This site on a gammaproteobacterial phosphohistidine phosphatase mixes acidic and polar side chains with a few exposed hydrophobic ones, spread over helices, loops and a strand. A nanobody must cover the hydrophobic surface while replacing the hydrogen bonds that polar groups would otherwise make with water.

Target sequence: MKMLTLVRHAKSSWKDPELSDFDRPLNKRGKRDLPLMAARLVDMNIQPDLILSSGARRAMATAELIAMEQDYSTDKIIEIPELYHARSETLINLLQSQSDHYRSILVVGHSPTLEMASFYLTQELIPKFPTSGVIQLALSITSWEEVAESCGTLERLDYPKLHP

Starting nanobody: QVQLQESGGGLVQPGGSLRLSCAASGDISSIKNMGWYRQSPGKQRELVATIFQGDMTAHVYSVKGRFTISRENAKNAWYLQMNSLKPEDTGVYYCHALTRGGRESWGQGTQVTVSS

Modelled complex:
Amino acid sequence: MKMLTLVRHAKSSWKDPELSDFDRPLNKRGKRDLPLMAARLVDMNIQPDLILSSGARRAMATAELIAMEQDYSTDKIIEIPELYHARSETLINLLQSQSDHYRSILVVGHSPTLEMASFYLTQELIPKFPTSGVIQLALSITSWEEVAESCGTLERLDYPKLHP
Amino acid sequence: QVQLQESGGGLVQPGGSLRLSCAASGDISSIKNMGWYRQSPGKQRELVATIFQGDMTAHVYSVKGRFTISRENAKNAWYLQMNSLKPEDTGVYYCHALTRGGRESWGQGTQVTVSS
Repeated sequence: MKMLTLVRHAKSSWKDPELSDFDRPLNKRGKRDLPLMAARLVDMNIQPDLILSSGARRAMATAELIAMEQDYSTDKIIEIPELYHARSETLINLLQSQSDHYRSILVVGHSPTLEMASFYLTQELIPKFPTSGVIQLALSITSWEEVAESCGTLERLDYPKLHP
Repeated sequence: QVQLQESGGGLVQPGGSLRLSCAASGDISSIKNMGWYRQSPGKQRELVATIFQGDMTAHVYSVKGRFTISRENAKNAWYLQMNSLKPEDTGVYYCHALTRGGRESWGQGTQVTVSS
């Protein structure tokens, strides 16, 4: 069995009009919500073997804080530029190409790519997936090459508003 | 089976550059992705960079902006351009292929030494 955790980046800032969308930093709300959700990931005992992130500044910042809370070296986070504005098929293909020694993969990415990938993998609809939201999937596979439609189940959906 | 042969390692000063090459032979059509791993003394082998079919790339954050992975299909060759080298980049660098069926192939390794 393989585990997949999908995390939508924390909320970002539009304060600096000279920055591109790619380079937008986290905003105040994102900086508040992300540590809470990172702690929730520890409480869920996620323990990723591999952290993948899009290259967008807000996604990398999210991945870095999660890694720090997981005692995962931030130097070992894998950046995948193509996950920025990717189609869900891109994420599926990426997962299919992963080495089987990884048992638990965590991906920091963007809406709606993550939701669409989750639906493809589980056939379960997710009505709400805000920033700093977490989808945890259990995939009934022994090799990442076997990632396919309906290969997994939704184990958990969590996000900041569930924890006032 | 896929056979991999690395070249291009060596001794370089901090801030310097090296280009690693990996030539692949055998069942090339079975390759799903190619990558570079490194092993520092006393540490486990770690992923550095990967290139997938369709030229999507991945790299570990510690090499962002310094290392670039590329491929040359005509020669069945893959490259790792390493710029702004640091002492912590020292290690044995291995070419790696993931093939259909989840099989992995490794080169013999090439030493990269960044003296400080």

Numbering is sequential along each chain rather than by an antibody scheme, and every substitution is in the binder. All structures and changes in binding here come from computation, not measurement.

## Trial 1

Problem: Binder K32 and N33 in CDR1 hydrogen-bond to the backbone of target Q96 and S97, respectively, and K32 pairs with target E145. CDR2's M56 rests against target I80, E82 and L94. What does K32Y+N33D+M56Y do?

Solution: Predicted affinity falls sharply, and no reliable pose emerges. Removing a positive charge and adding a negative one plausibly suits this acidic surface poorly.

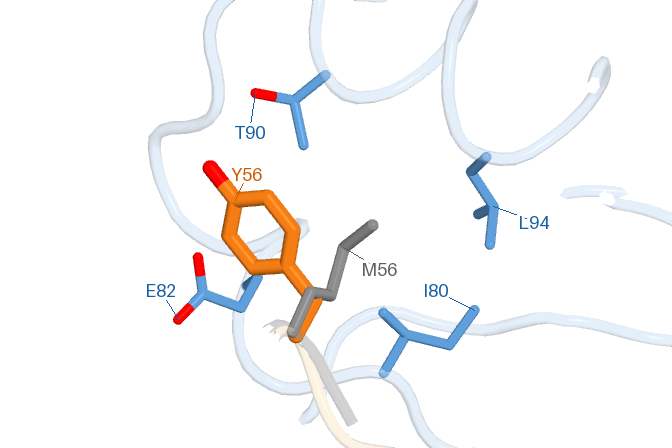
M56Y, overlaid on the earlier pose near target I80, E82 and L94, with the old side chain gray, the new orange and target residues blue. Throughout, dashed lines are the polar contacts of just the one model drawn; only those that persist from model to model count as bonds in the text.

## Trial 2

Problem: Binder H59 in CDR2 hydrogen-bonds to target E79 and touches P81, while CDR3's E104 bonds to target S99. How does M56F+H59F+E104S fare?

Solution: It underperforms badly in silico, with its placement uncertain. Phenylalanine cannot supply histidine's side-chain hydrogen bond, though any of the three changes could be responsible.

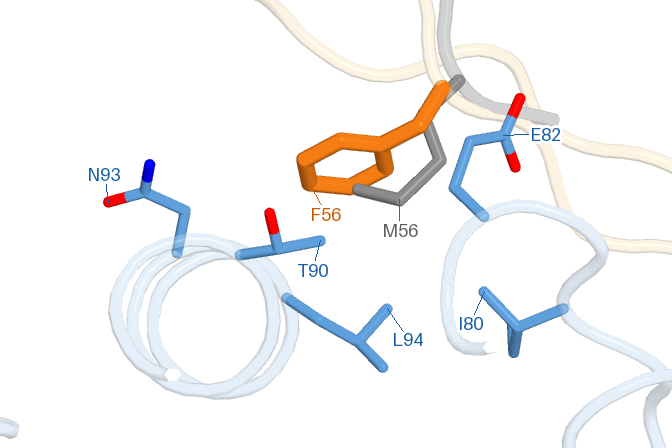
M56F beside target I80, E82 and L94.

## Trial 3

Problem: Binder N33 bonds to the target's backbone, and CDR3's G102 grazes target D100 and E145. What follows from N33A+G102Y?

Solution: Predicted affinity drops steeply, leaving no trustworthy pose. Alanine lacks the bonding amide, and tyrosine may crowd the loop.

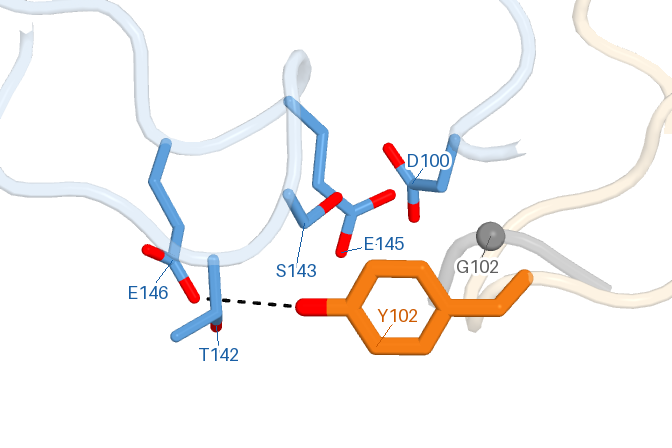
G102Y near target D100, S143 and E145.

## Trial 4

Problem: Binder L98 in CDR3 brushes target S97, Q98 and S99, and G102 makes similarly light contact. What about L98V+G102N?

Solution: The variant underperforms in silico. N102 bonds to target Q98, D100 and E145, while V98 only skims S97. Shortening the leucine may cost more than those bonds repay.

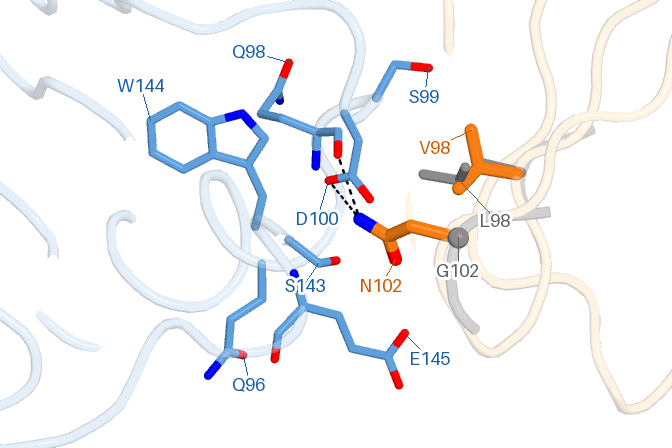
G102N+L98V near target Q98, S99, D100 and E145.

## Trial 5

Problem: Binder F52 in CDR2 covers target L94 and S97, and the backbone of CDR3's G101 bonds to target E145. What does F52E+G101Q do?

Solution: Predicted affinity falls a long way, and the complex cannot be modelled confidently. Placing a charge against leucine is a likely cost.

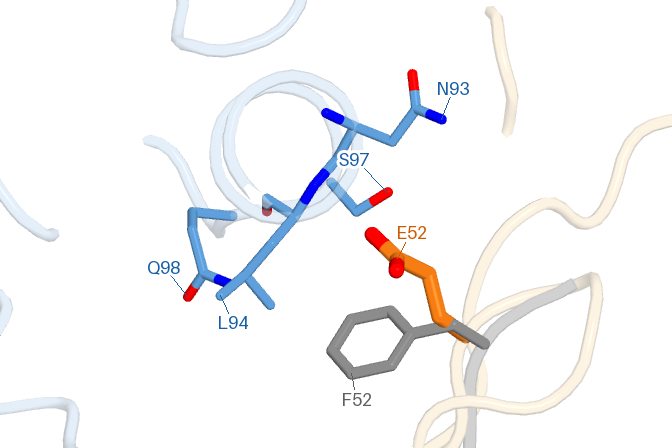
F52E, overlaid on the earlier pose near target L94 and S97.

## Trial 6

Problem: Binder M56 lies against target I80, E82 and L94, while L98 and E104 both reach target S99. How does M56R+L98W+E104N compare?

Solution: It underperforms heavily in silico, without a dependable pose. Two larger side chains may be hard to fit, but the cause is unresolved.

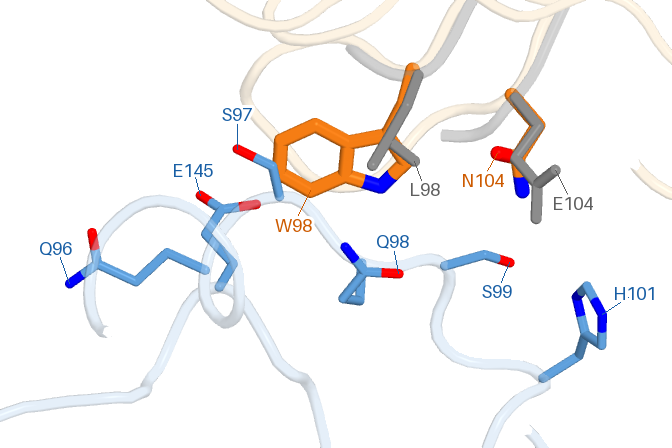
L98W+E104N, overlaid on the earlier pose near target S97, S99 and H101.

## Trial 7

Problem: Binder K32 engages target Q96 and E145, and CDR2's T57 grazes target E79, I80 and P81. What comes of K32R+T57F?

Solution: Predicted affinity is essentially unchanged, so the starting design remains the current lead. R32 keeps both the backbone bond and the salt bridge, suggesting that either positive side chain serves. F57 rests on target P81 without evident benefit.

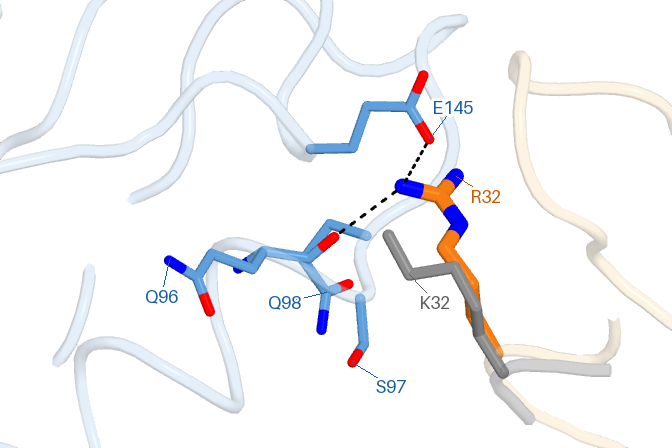
K32R beside target Q96 and E145.

## Trial 8

Problem: Binder F52 and M56 share target L94, with M56 also reaching I80 and E82. What does F52Y+M56I do?

Solution: Predicted affinity rises sharply, making this the current lead. Y52 preserves the ring's packing and adds a hydrogen bond to target Q98, while I56 retains only E82. The hydroxyl is the likelier source of the gain, although the substitutions are not tested separately.

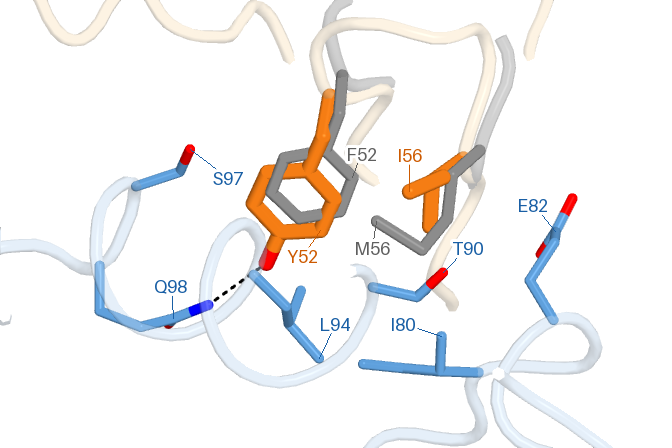
M56I+F52Y among target E82, L94, S97 and Q98.

## Trial 9

Problem: Binder Y52 engages target L94, S97 and Q98, and CDR2's A58 touches target I80. How does Y52G+A58W fare?

Solution: It underperforms the current lead by a wide margin in silico. W58 spreads over target I78, I80 and L94, but G52 makes no lasting contact. New hydrophobic packing apparently cannot replace the tyrosine.

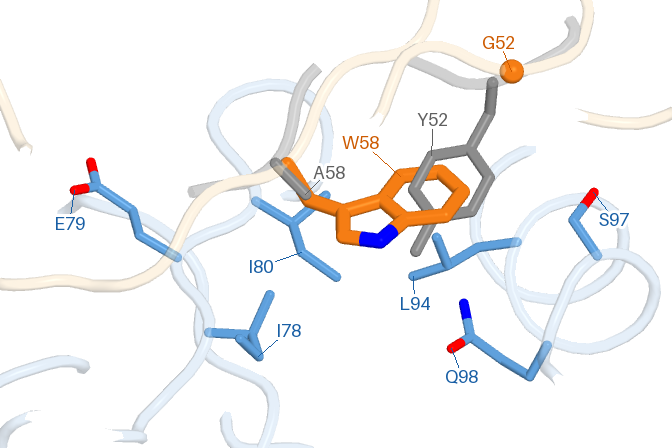
A58W+Y52G near target I78, I80, L94 and Q98.

## Trial 10

Problem: Binder I56 leans on target E82, and G102 skims target D100 and E145. What follows from I56V+G102Q?

Solution: The pair outperforms in silico and becomes the current lead. V56 keeps its contact. Q102 bonds to the backbone of target Q98 and D100 and to the D100 side chain, and lies against S99. Its long amide side chain probably suits this polar loop.

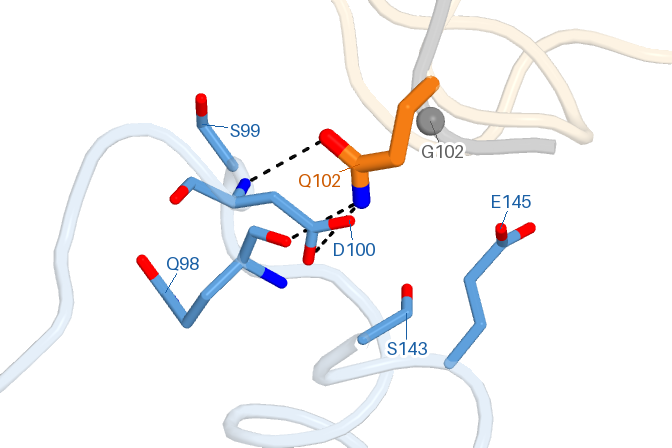
G102Q beside target Q98, S99 and D100.

## Trial 11

Problem: Binder G54 in CDR2 and T99 in CDR3 have no persistent target contacts, and D55 grazes target E82. What does G54T+D55G+T99S do?

Solution: Predicted affinity rises, and all three carry into the current lead. The new residues only brush target N93, E82 and E145, respectively. Binder V60 gains contact with target K76, while A58 leaves I80. These contacts explain little, but removing an acid near E82 may ease repulsion.

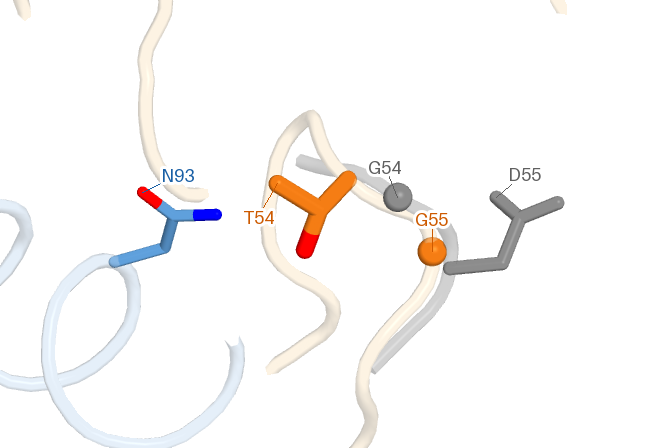
D55G+G54T near target N93.

## Trial 12

Problem: Binder V56 touches target E82, and H59 holds target E79 through backbone and side chain. How does V56N+H59Y compare?

Solution: Predicted affinity falls. N56 still touches E82, and Y59 keeps the backbone bond and contact with target P81. The lost side-chain bond and packing with E79 are a plausible cause.

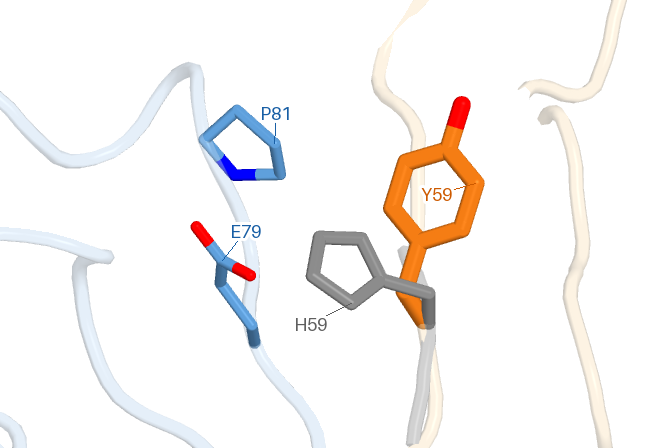
H59Y beside target E79 and P81.

## Trial 13

Problem: Binder T54 brushes target N93, G101 bonds to target E145, and Q102 bonds to target Q98 and D100. What about T54N+G101Y+Q102L?

Solution: The variant underperforms severely in silico. N54 still brushes N93, but Y101 loses the E145 bond and L102 merely rests on D100. Binder T57 also loses a backbone bond to target E82. Leucine's inability to replace glutamine's hydrogen bonds probably matters.

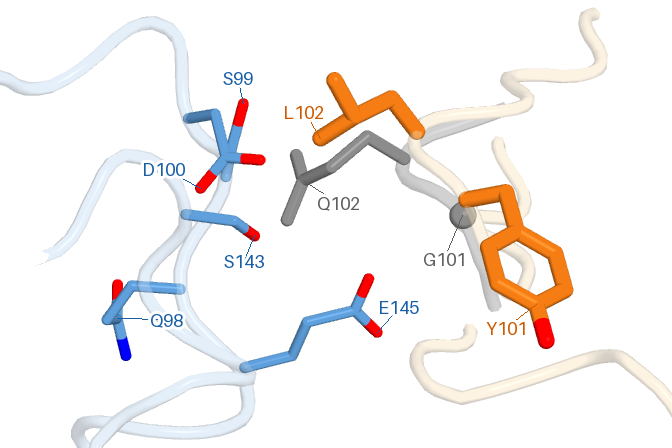
Q102L+G101Y near target Q98, D100 and E145.

## Trial 14

Problem: Binder K32 and G101 both engage target E145, and K32 also bonds to Q96. What comes of K32D+G101T?

Solution: Predicted affinity declines. D32 bonds to target S97 instead, and T101 only grazes E145. Replacing a salt bridge with like charges is the likely penalty.

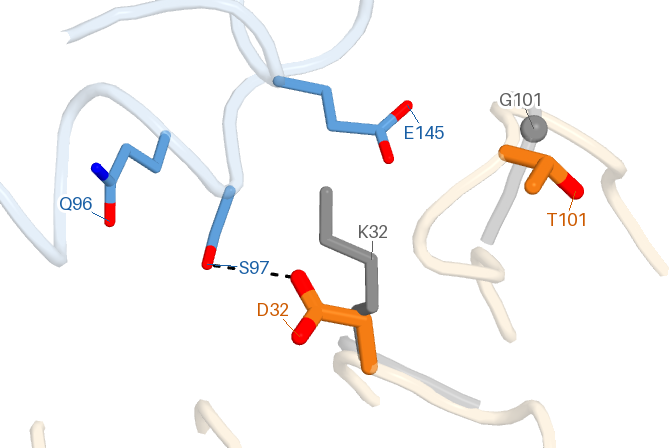
K32D+G101T near target Q96, S97 and E145.

## Trial 15

Problem: Binder V56 contacts target E82, and G101 bonds to target E145. What does V56M+G101Q do?

Solution: Predicted affinity holds about level, and the current lead stays. M56 reaches target E82, T90, N93 and L94, while Q101 loses the E145 bond. Either the effects cancel or neither matters much.

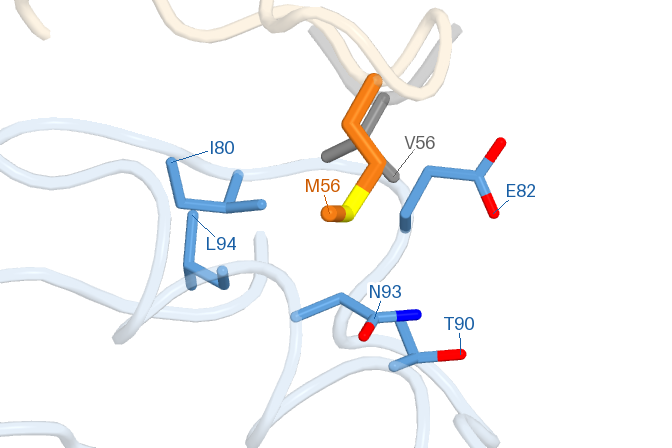
V56M among target E82, T90, N93 and L94.

## Trial 16

Problem: Binder V56 rests on target E82, while the backbones of T57 and G101 bond to target E82 and E145, respectively. How does V56N+T57N+G101K fare?

Solution: It underperforms in silico. N56 bonds to E82, N57 loses that bond, and K101 keeps the one to E145. Binder Y52, Q53 and T54 gain contacts with target Q98, S97 and N93, so contacts alone do not explain the decline. Both N56 variants lose ground, hinting that this position prefers a nonpolar side chain.

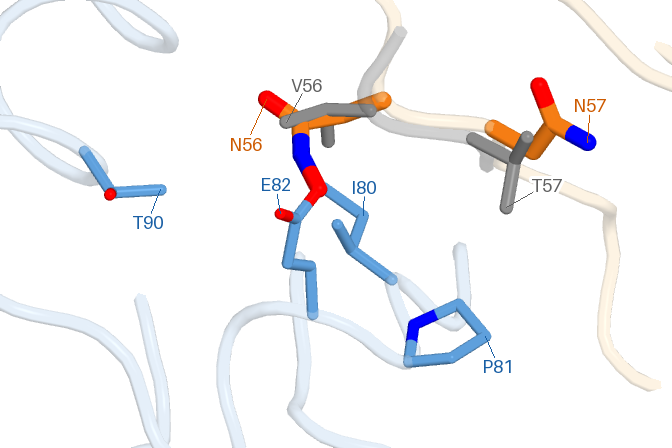
V56N+T57N near target I80, P81 and E82.

## Trial 17

Problem: Binder Y52 covers target L94 and S97 and bonds to Q98, while CDR3's R100 skims target E145. What follows from Y52R+R100G?

Solution: Predicted affinity falls steeply. G100 still skims E145. R52 touches L94 and bonds to S97 but misses Q98, and binder H59 loses its side-chain hold on target E79 and P81. Losing the ring may unsettle CDR2 more widely.

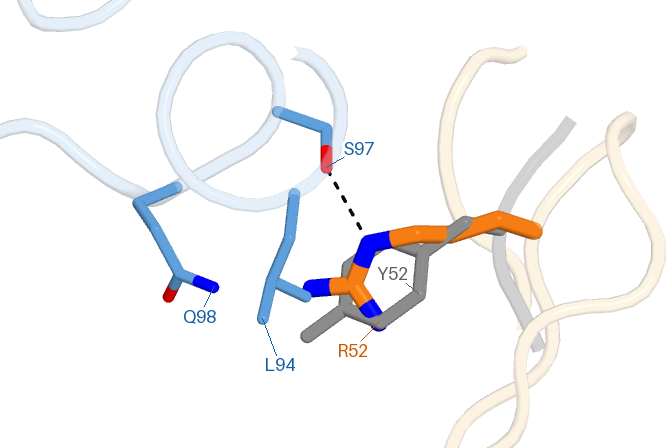
Y52R beside target L94, S97 and Q98.

## What the target wants

The best design comes from trial 11. It carries F52Y+G54T+D55G+M56V+T99S+G102Q, has a confidently modelled interface and far outperforms the start in silico.

Final nanobody: QVQLQESGGGLVQPGGSLRLSCAASGDISSIKNMGWYRQSPGKQRELVATIYQTGVTAHVYSVKGRFTISRENAKNAWYLQMNSLKPEDTGVYYCHALSRGQRESWGQGTQVTVSS

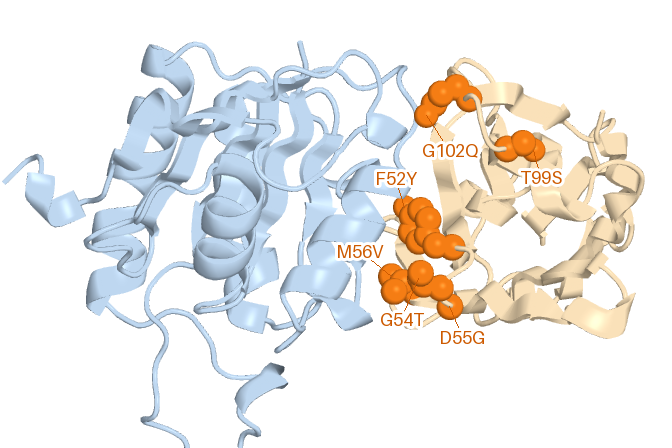
The final complex, with the target pale blue, the binder pale orange and side chains that differ from the start as orange spheres.

The predictions favor tyrosine at binder position 52, covering target L94 while bonding to Q98, and glutamine at 102, bonding along the target's Q98 to D100 loop. They favor lysine or arginine at 32 opposite target E145, histidine at 59 beside target E79, and a nonpolar, nonaromatic residue at 56.

Binder N33 keeps its bond to target S97. Framework residues L47, V60, Y61, S62 and K64 also contact the target, mainly from D75 to E79, though none is varied here.

The predictions weigh against losing the ring at 52, placing acids in CDR1 and putting hydrophobic bulk at 102. Because every trial combines substitutions, these preferences remain inferences, and extra contacts alone do not ensure higher predicted affinity.